An arginine projects from the middle of an exposed strand on the target, the leucine-responsive regulatory protein. That strand and a neighbouring helical surface form the site for a 63-residue minibinder. All structures and changes in binding described here are computed predictions, not experimental observations.

The target sequence is: MSNSQNKSIDRIDRNILVELQKNARISNIELSKRVGLSPTPCLERVKRLEKEKYIKGYQAILNPQKLEAALLVLVEITLTKTSPDVFDDFSKAVHELDVIQECHLVSGNFDFLLKTRVADMVAYRELLGDTLLRLPAVSESRSYVVMEEVKSTNFLPIKR

The starting binder is: GPEIRAENVLEIFVKDAEDENGNPVIILRITYLSPDGRDILEQTFQVPDLDAAQAVREPTIVR

The predicted pose of the binder on its target:
Amino acid sequence: MSNSQNKSIDRIDRNILVELQKNARISNIELSKRVGLSPTPCLERVKRLEKEKYIKGYQAILNPQKLEAALLVLVEITLTKTSPDVFDDFSKAVHELDVIQECHLVSGNFDFLLKTRVADMVAYRELLGDTLLRLPAVSESRSYVVMEEVKSTNFLPIKR
Amino acid sequence: GPEIRAENVLEIFVKDAEDENGNPVIILRITYLSPDGRDILEQTFQVPDLDAAQAVREPTIVR
């Protein structure tokens, strides 16, 4: 049989990725049944997908409404300078802040877009004043209180 | 000015600026819903530093 696709994922690999995105706690026995393999070759494929970084990891998806994180705020940040050193200092400081879930360097009228979750508006005011505005070189911020999360997913559609 | 309820806050804008004498100040603008929900309102504050900005926000925004 052909051995020409040794560097790419095949249809079975893609089906494994689809199933694992639906339920990462699926047993290897159940996964193998769904993708048409016996358990040993199925496990081997999962291990390879992990080793080759098609699967970067597994995480529980938590409910922020039940965990004192009900308020979602998106923050536009503008720095006083646009040199690489200033951006690096800001980025390093943000990496130390667990409360910030995402930080994106963007093109446009501001420099960084942050995503953060806190318990309520009192907590956000404290975060903004004590932490965010004191980050290196911040000259402007604009905080948008999210009224409704219409859609939020990390699901990656896999073409079959 | 009118009382700003925390649940009515829509946007918080903070910017470094200068007063009329060239001294550094901070501009804080809070956009919020009126208590009856019919209007979008703004309050703007000019304060000397981050500590003063924190003090203004605390007494202005209530739960």
């Amino acid at each position: 049989m052909s051995n020409s696709q040794n560097k790419s994922i095949d249809r079975i690999d893609r089906n494994i990725l689809v199933e694992l995105q639906k339920n990462a706690r699926i047993s290897n026995i159940e996964l193998s049944k769904r993708v048409g393999l016996s358990p040993t070759p199925c496990l081997e494929r999962v291990k390879r997908l992990e080793k080759e970084k098609y699967i970067k990891g597994y995480q529980a998806i938590l409910n922020p409404q039940k965990l004192e994180a009900a308020l979602l705020v998106l923050v536009e940040i503008t720095l006083t300078k646009t040199s690489p050193d200033v951006f690096d200092d800001f980025s390093k400081a943000v990496h130390e802040l667990d409360v910030i879930q995402e930080c994106h360097l963007v093109s446009g009228n501001f420099d960084f877009l942050l995503k953060t979750r806190v318990a309520d508006m009192v907590a956000y005011r404290e975060l903004l004043g004590d932490t965010l505005l004191r980050l290196p070189a911040v000259s402007e911020s604009r905080s948008y209180v999210v009224m409704e999360e219409v859609k939020s997913t990390n699901f990656l559609p896999i073409k079959r | 000015g009118p009382e700003i309820r925390a649940e009515n806050v829509l946007e918080i804008f903070v910017k470094d600026a200068e007063d009329e004498n060239g001294n550094p100040v901070i501009i804080l603008r809070i956009t919020y819903l009126s208590p009856d929900g019919r209007d979008i309102l703004e309050q703007t504050f000019q304060v000397p530093d981050l500590d003063a900005a924190q003090a203004v926000r605390e007494p202005t925004i209530v739960r």

The binder's first strand pairs with the target's: L10, I12, V14 and D16 make backbone hydrogen bonds with target V145, S143, S141 and S139, respectively. Binder E11 forms a salt bridge with the central arginine, R142. Residues numbered 120 or above always belong to the target. Each mutant is made from, and compared with, the best design so far, called the baseline.

Is binding stronger or weaker with V14K? Far weaker, the prediction says. Binder V14 rests against target L133, and with lysine there the binder has no reliable placement. A charge probably fits poorly against this nonpolar patch.

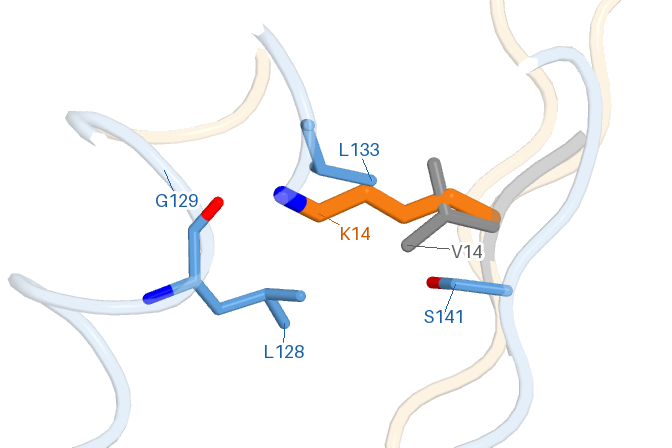
V14K overlaid on the earlier pose, with the old side chain gray, the new one orange, and target L128, G129, L133 and S141 blue. Here and below, any dashes link polar atoms that lie close in one sampled model; the discussion ignores those that don't recur across predictions.

Should F13D be avoided? Yes, predicted binding drops sharply. On the first strand, F13 lies against target E140 and R142, whereas the mutant finds no convincing pose. Aspartate removes the broad ring and may also repel E140.

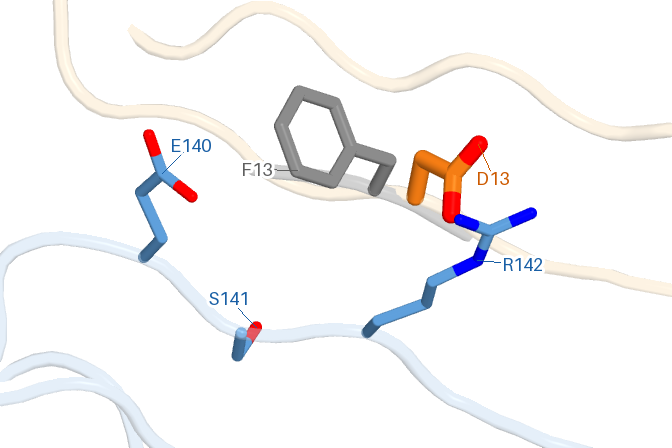
F13D beside target E140, S141 and R142.

Is L33F worth pursuing? Yes, it is predicted to bind better and becomes the baseline. L33, on the second strand, has no lasting target contact, but phenylalanine reaches M147, a plausible partner for an aromatic ring. Elsewhere, binder A53 gains a backbone hydrogen bond to R125 and Q54 meets G129, while I61 leaves R125.

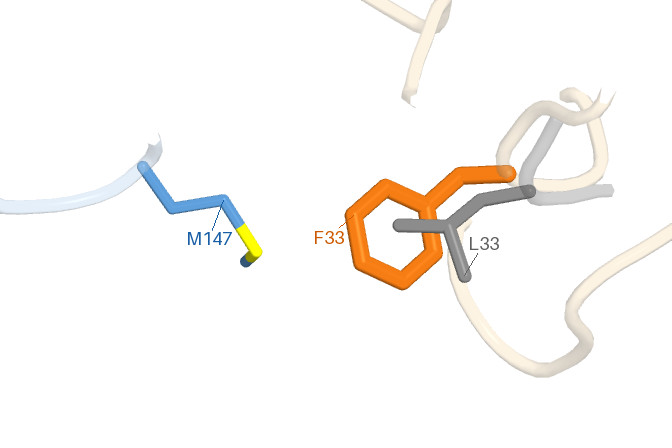
L33F with target M147.

Does D16A strengthen or weaken binding? It weakens it in the model. Alanine keeps the first strand's backbone bond to target S139 but loses aspartate's packing there. Other contacts rearrange, and the salt bridge from binder D51 to R134 disappears, so the cost may be partly indirect.

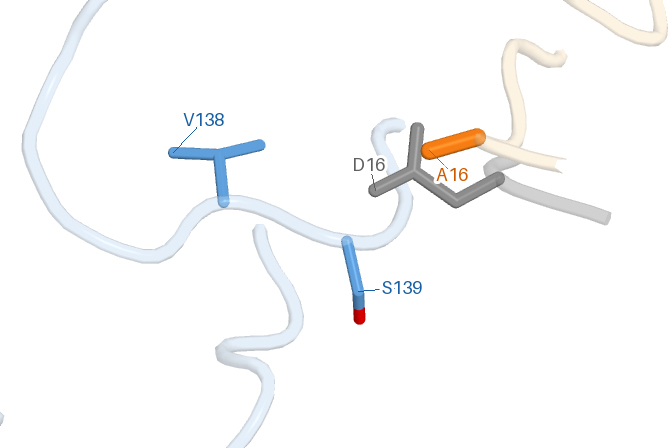
D16A near target V138 and S139.

Is F13W one to avoid? Not necessarily; it is predicted to be neutral, and the baseline stays. Tryptophan keeps the packing against target E140 and R142 and adds a hydrogen bond to E140, without evident benefit. Taken with F13D, this suggests that the aromatic surface is what counts.

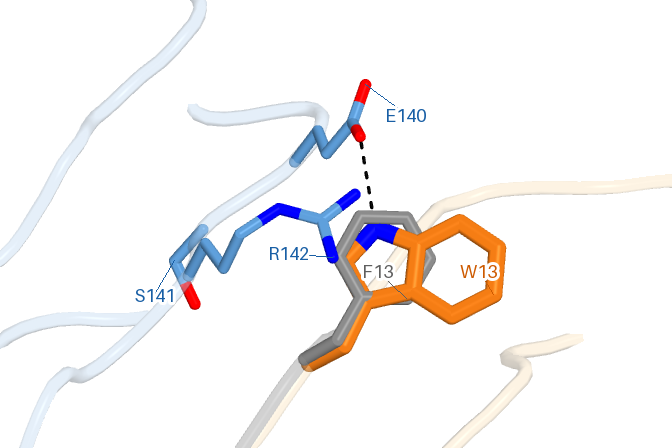
F13W alongside target E140, S141 and R142.

Does L28F merit pursuing? No, its computed binding is much worse. L28, on the second strand, only grazes target R125, yet the mutant cannot be placed with confidence. So slight a contact hardly explains the loss; the ring may crowd the binder's own fold.

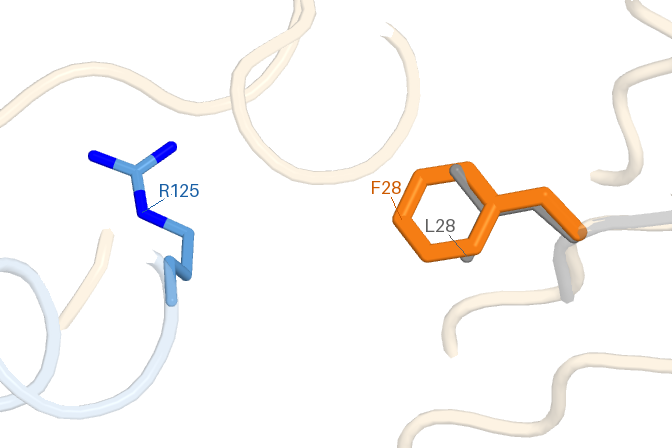
L28F with target R125.

Which word fits V56E, stronger or weaker? Weaker, by a wide predicted margin. V56 sits in the binder's helix and hydrogen-bonds to target R125 through its backbone. Glutamate could in principle keep that bond, but no dependable pose emerges, perhaps because its charge upsets the helix's packing.

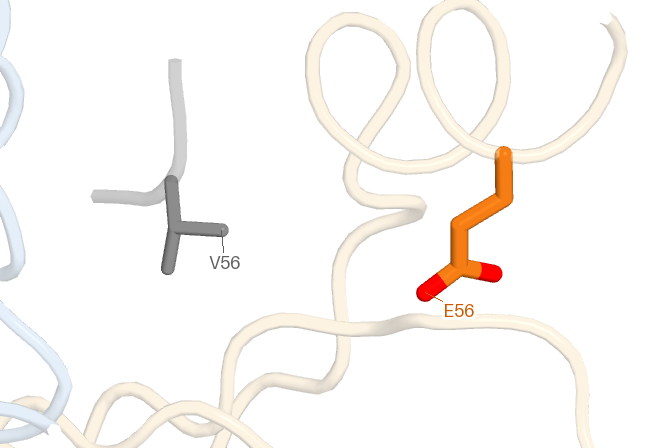
V56E overlaid on the earlier pose, with no target residue near enough to draw.

Should K15R be ruled out? Not necessarily; modelled binding is about equal, so lysine stays. Both side chains reach from the first strand to lie against target E140, as suits two long, positive residues beside an acidic one.

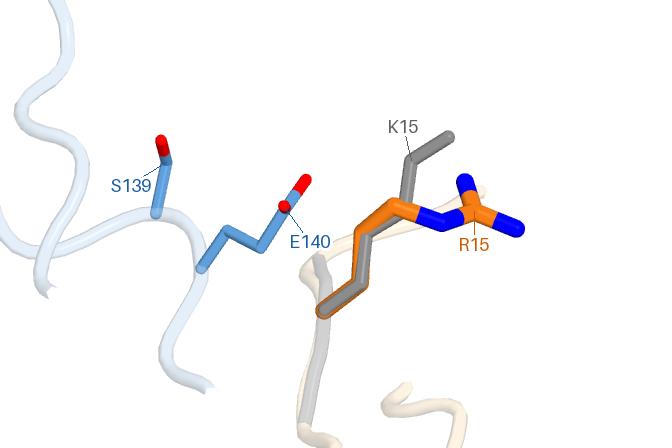
K15R near target S139 and E140.

Is E11D worth taking further? No, it is expected to bind far worse. Binder E11 packs against target R142 as well as pairing with its charge, and the mutant has no trustworthy pose. Aspartate is equally negative but one carbon shorter, so reach appears to matter.

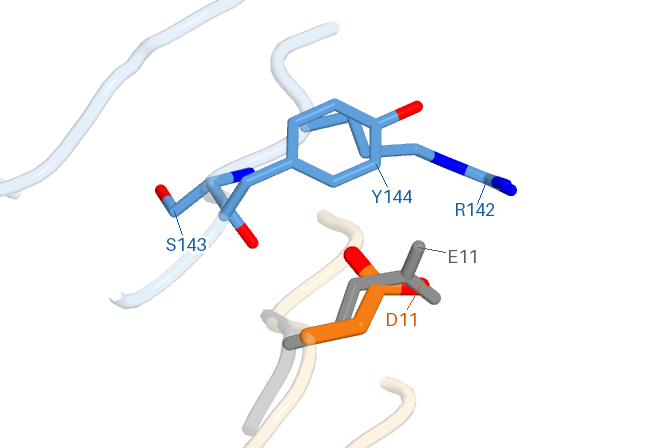
E11D beside target R142, S143 and Y144.

Stronger or weaker with V14N? Much weaker, as computed. Asparagine is near valine's size, but puts a polar amide where valine meets target L133, and the binder's placement becomes uncertain. As with lysine, the likely problem is polarity at a hydrophobic contact.

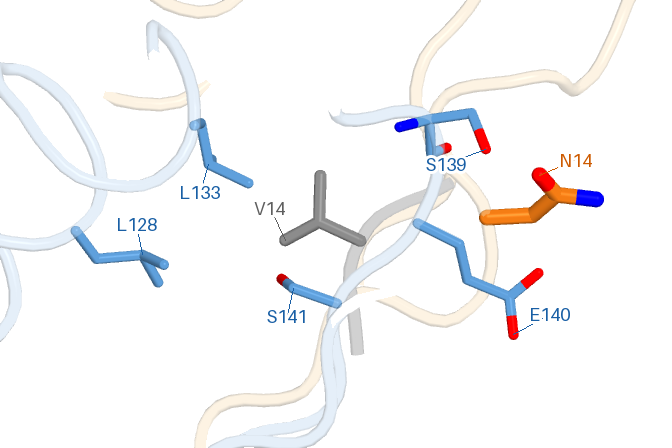
V14N overlaid on the earlier pose, with target L128, L133, S139, E140 and S141.

Should P59L be avoided? No, it boosts predicted binding and joins L33F in the baseline. The loop proline makes no consistent target contact, whereas leucine forms a backbone hydrogen bond to R125, possibly because removing proline's ring frees the backbone. The pose also shifts: binder I12 trades Y124 for M121, A53 meets G129 and R134, and L50 leaves L133 and R134.

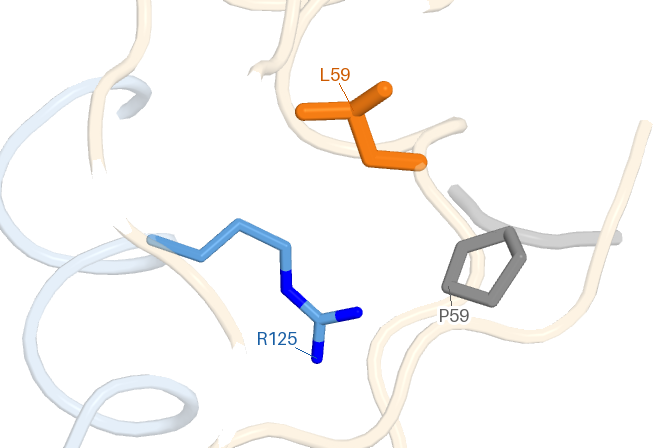
P59L near target R125, with the old binder overlaid on the new pose.

Is V14A worth pursuing? No, modelled binding is far worse. Alanine still touches target L133 and keeps the backbone bond to S141, but the helix contacts rearrange, with binder A53 losing R134 and V56 losing L133. Together with the lysine and asparagine mutants, this suggests a need for both nonpolar character and enough bulk.

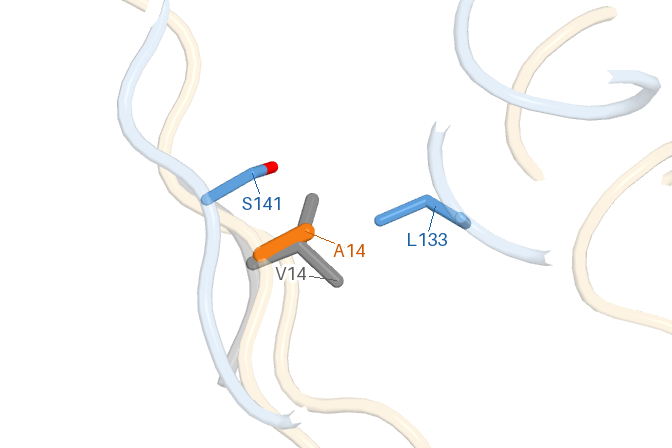
V14A with target L133 and S141.

Does I12M come out stronger or weaker? Weaker, according to the prediction. Both residues pack from the first strand against target M121 and L128 and bond to the S143 backbone, so the contacts do not explain the drop. Branched isoleucine may steady the strand better than flexible methionine.

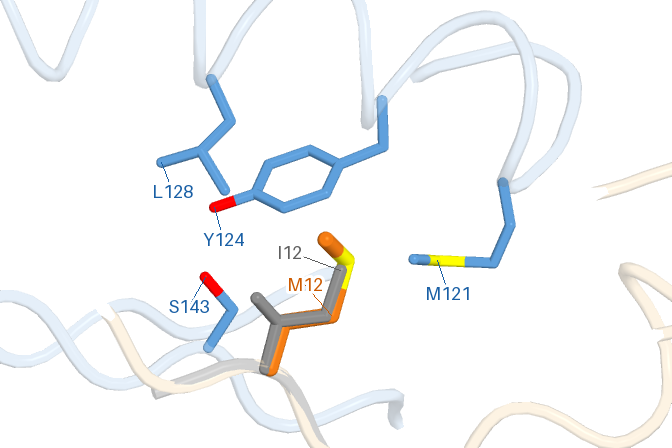
I12M among target M121, Y124, L128 and S143.

Is L10W best avoided? Yes, computed binding falls steeply. The first strand's backbone bond to target V145 survives, but leucine's contact with M147 is lost, and binder A53 and V56 part from R134 and L133. Tryptophan may be too bulky to settle here.

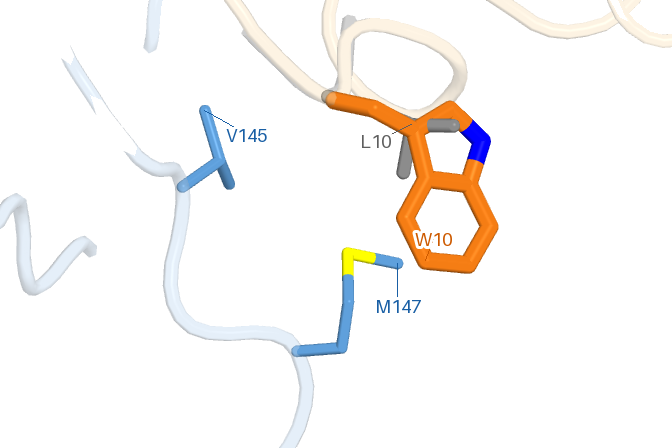
L10W beside target V145 and M147.

Does A53L deserve a follow-up? No, it is predicted to bind much worse. Alanine in the binder's helix fits against target G129 and R134, while leucine merely brushes L133. Binder L50 and R57 gain contacts, but I12 loses M121 and V56 loses L128 and G129. The larger side chain probably prevents the helix from seating closely.

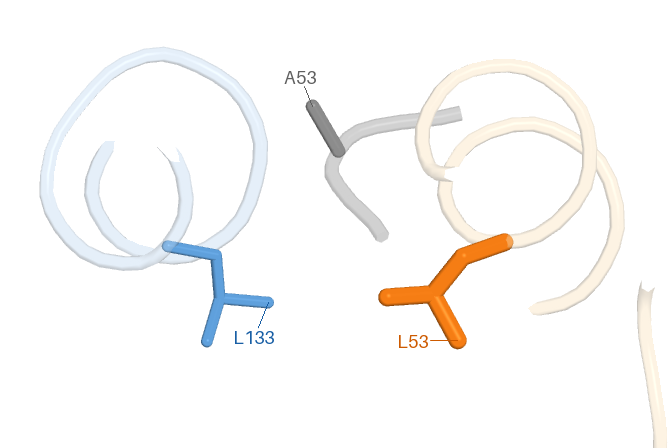
A53L near target L133, with the old binder overlaid on the new pose.

Is binding stronger or weaker with F45Y? Stronger in the model, and the replacement enters the baseline. Neither ring at this third-strand position holds a steady contact with the target, although binder V56 gains packing against R125. Any benefit from the added hydroxyl seems indirect.

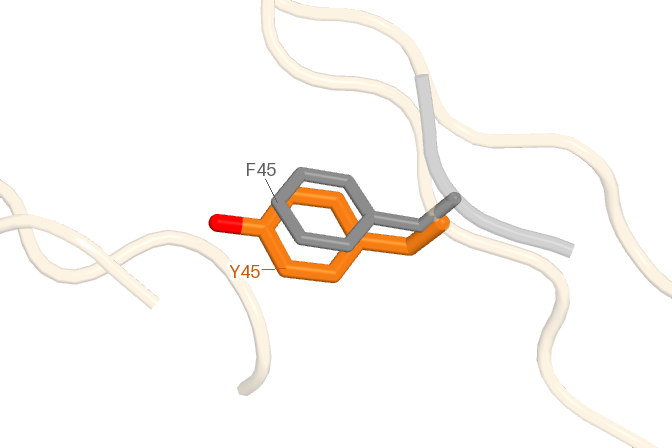
F45Y, with no target residue close enough to show.

Should E58L be avoided? No, predicted binding improves, and it too is carried forward. Neither residue at this helix position consistently touches the target, so the contacts offer no explanation. Leucine might stabilize the helix or remove an unhelpful charge.

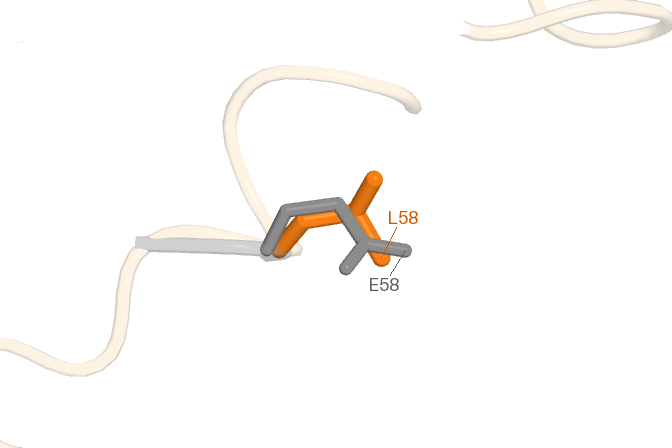
E58L, with no target residue within drawing range.

Is I26V worth pursuing? Not for binding, which is predicted to be essentially unchanged, so the baseline keeps isoleucine. This second-strand position has no stable target contact in either form, which may be why losing one carbon matters little.

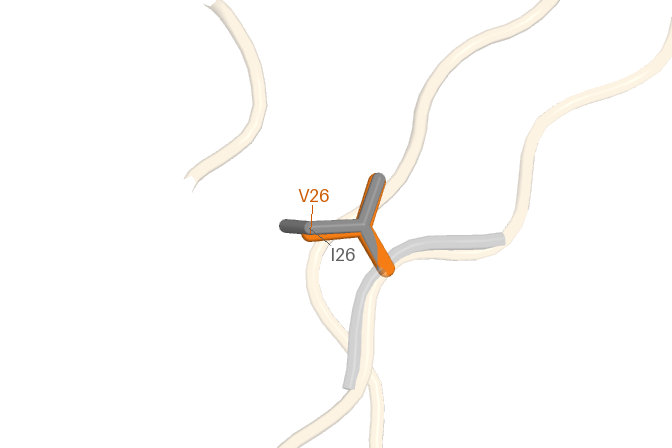
I26V, with no target residue near enough to appear.

The best design overall carries L33F/F45Y/E58L/P59L. It is predicted to bind far better than the start, with a confidently modelled interface.

Its sequence is: GPEIRAENVLEIFVKDAEDENGNPVIILRITYFSPDGRDILEQTYQVPDLDAAQAVRLLTIVR

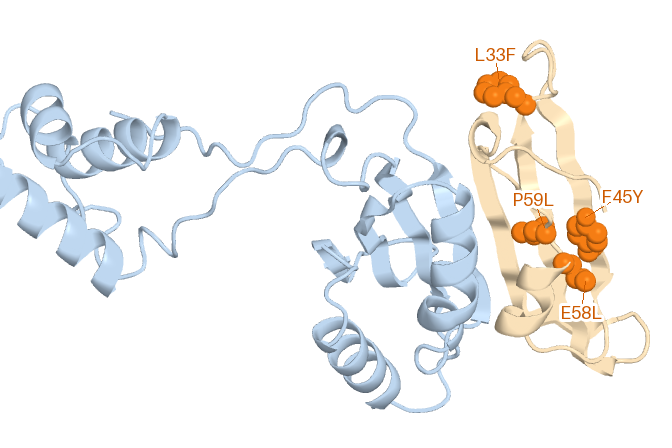
The final complex, with the target pale blue, the binder pale orange and the side chains of L33F/F45Y/E58L/P59L as orange spheres.

What does this target want from a binder? The predictions favor a strand that pairs with target S139 to V145 through binder positions 10, 12, 14 and 16. Its hydrophobic side chains are branched and moderate in size: L10 against M147, I12 against M121 and L128, and V14 against L133. Between them, the favored residues are glutamate at 11 to reach R142, an aromatic ring at 13, and lysine or arginine at 15 beside E140. Aspartate does better than alanine at 16.

Around that strand, the predictions favor F33 against target M147, a small A53 against G129 and R134, a nonpolar V56 against L128 and L133, and L59 with its backbone bond to R125. Y45 and L58 appear to help indirectly. They disfavor polar or undersized residues at 14, aspartate at 11 or 13, methionine at 12, glutamate at 56, and extra bulk at 10, 28 or 53.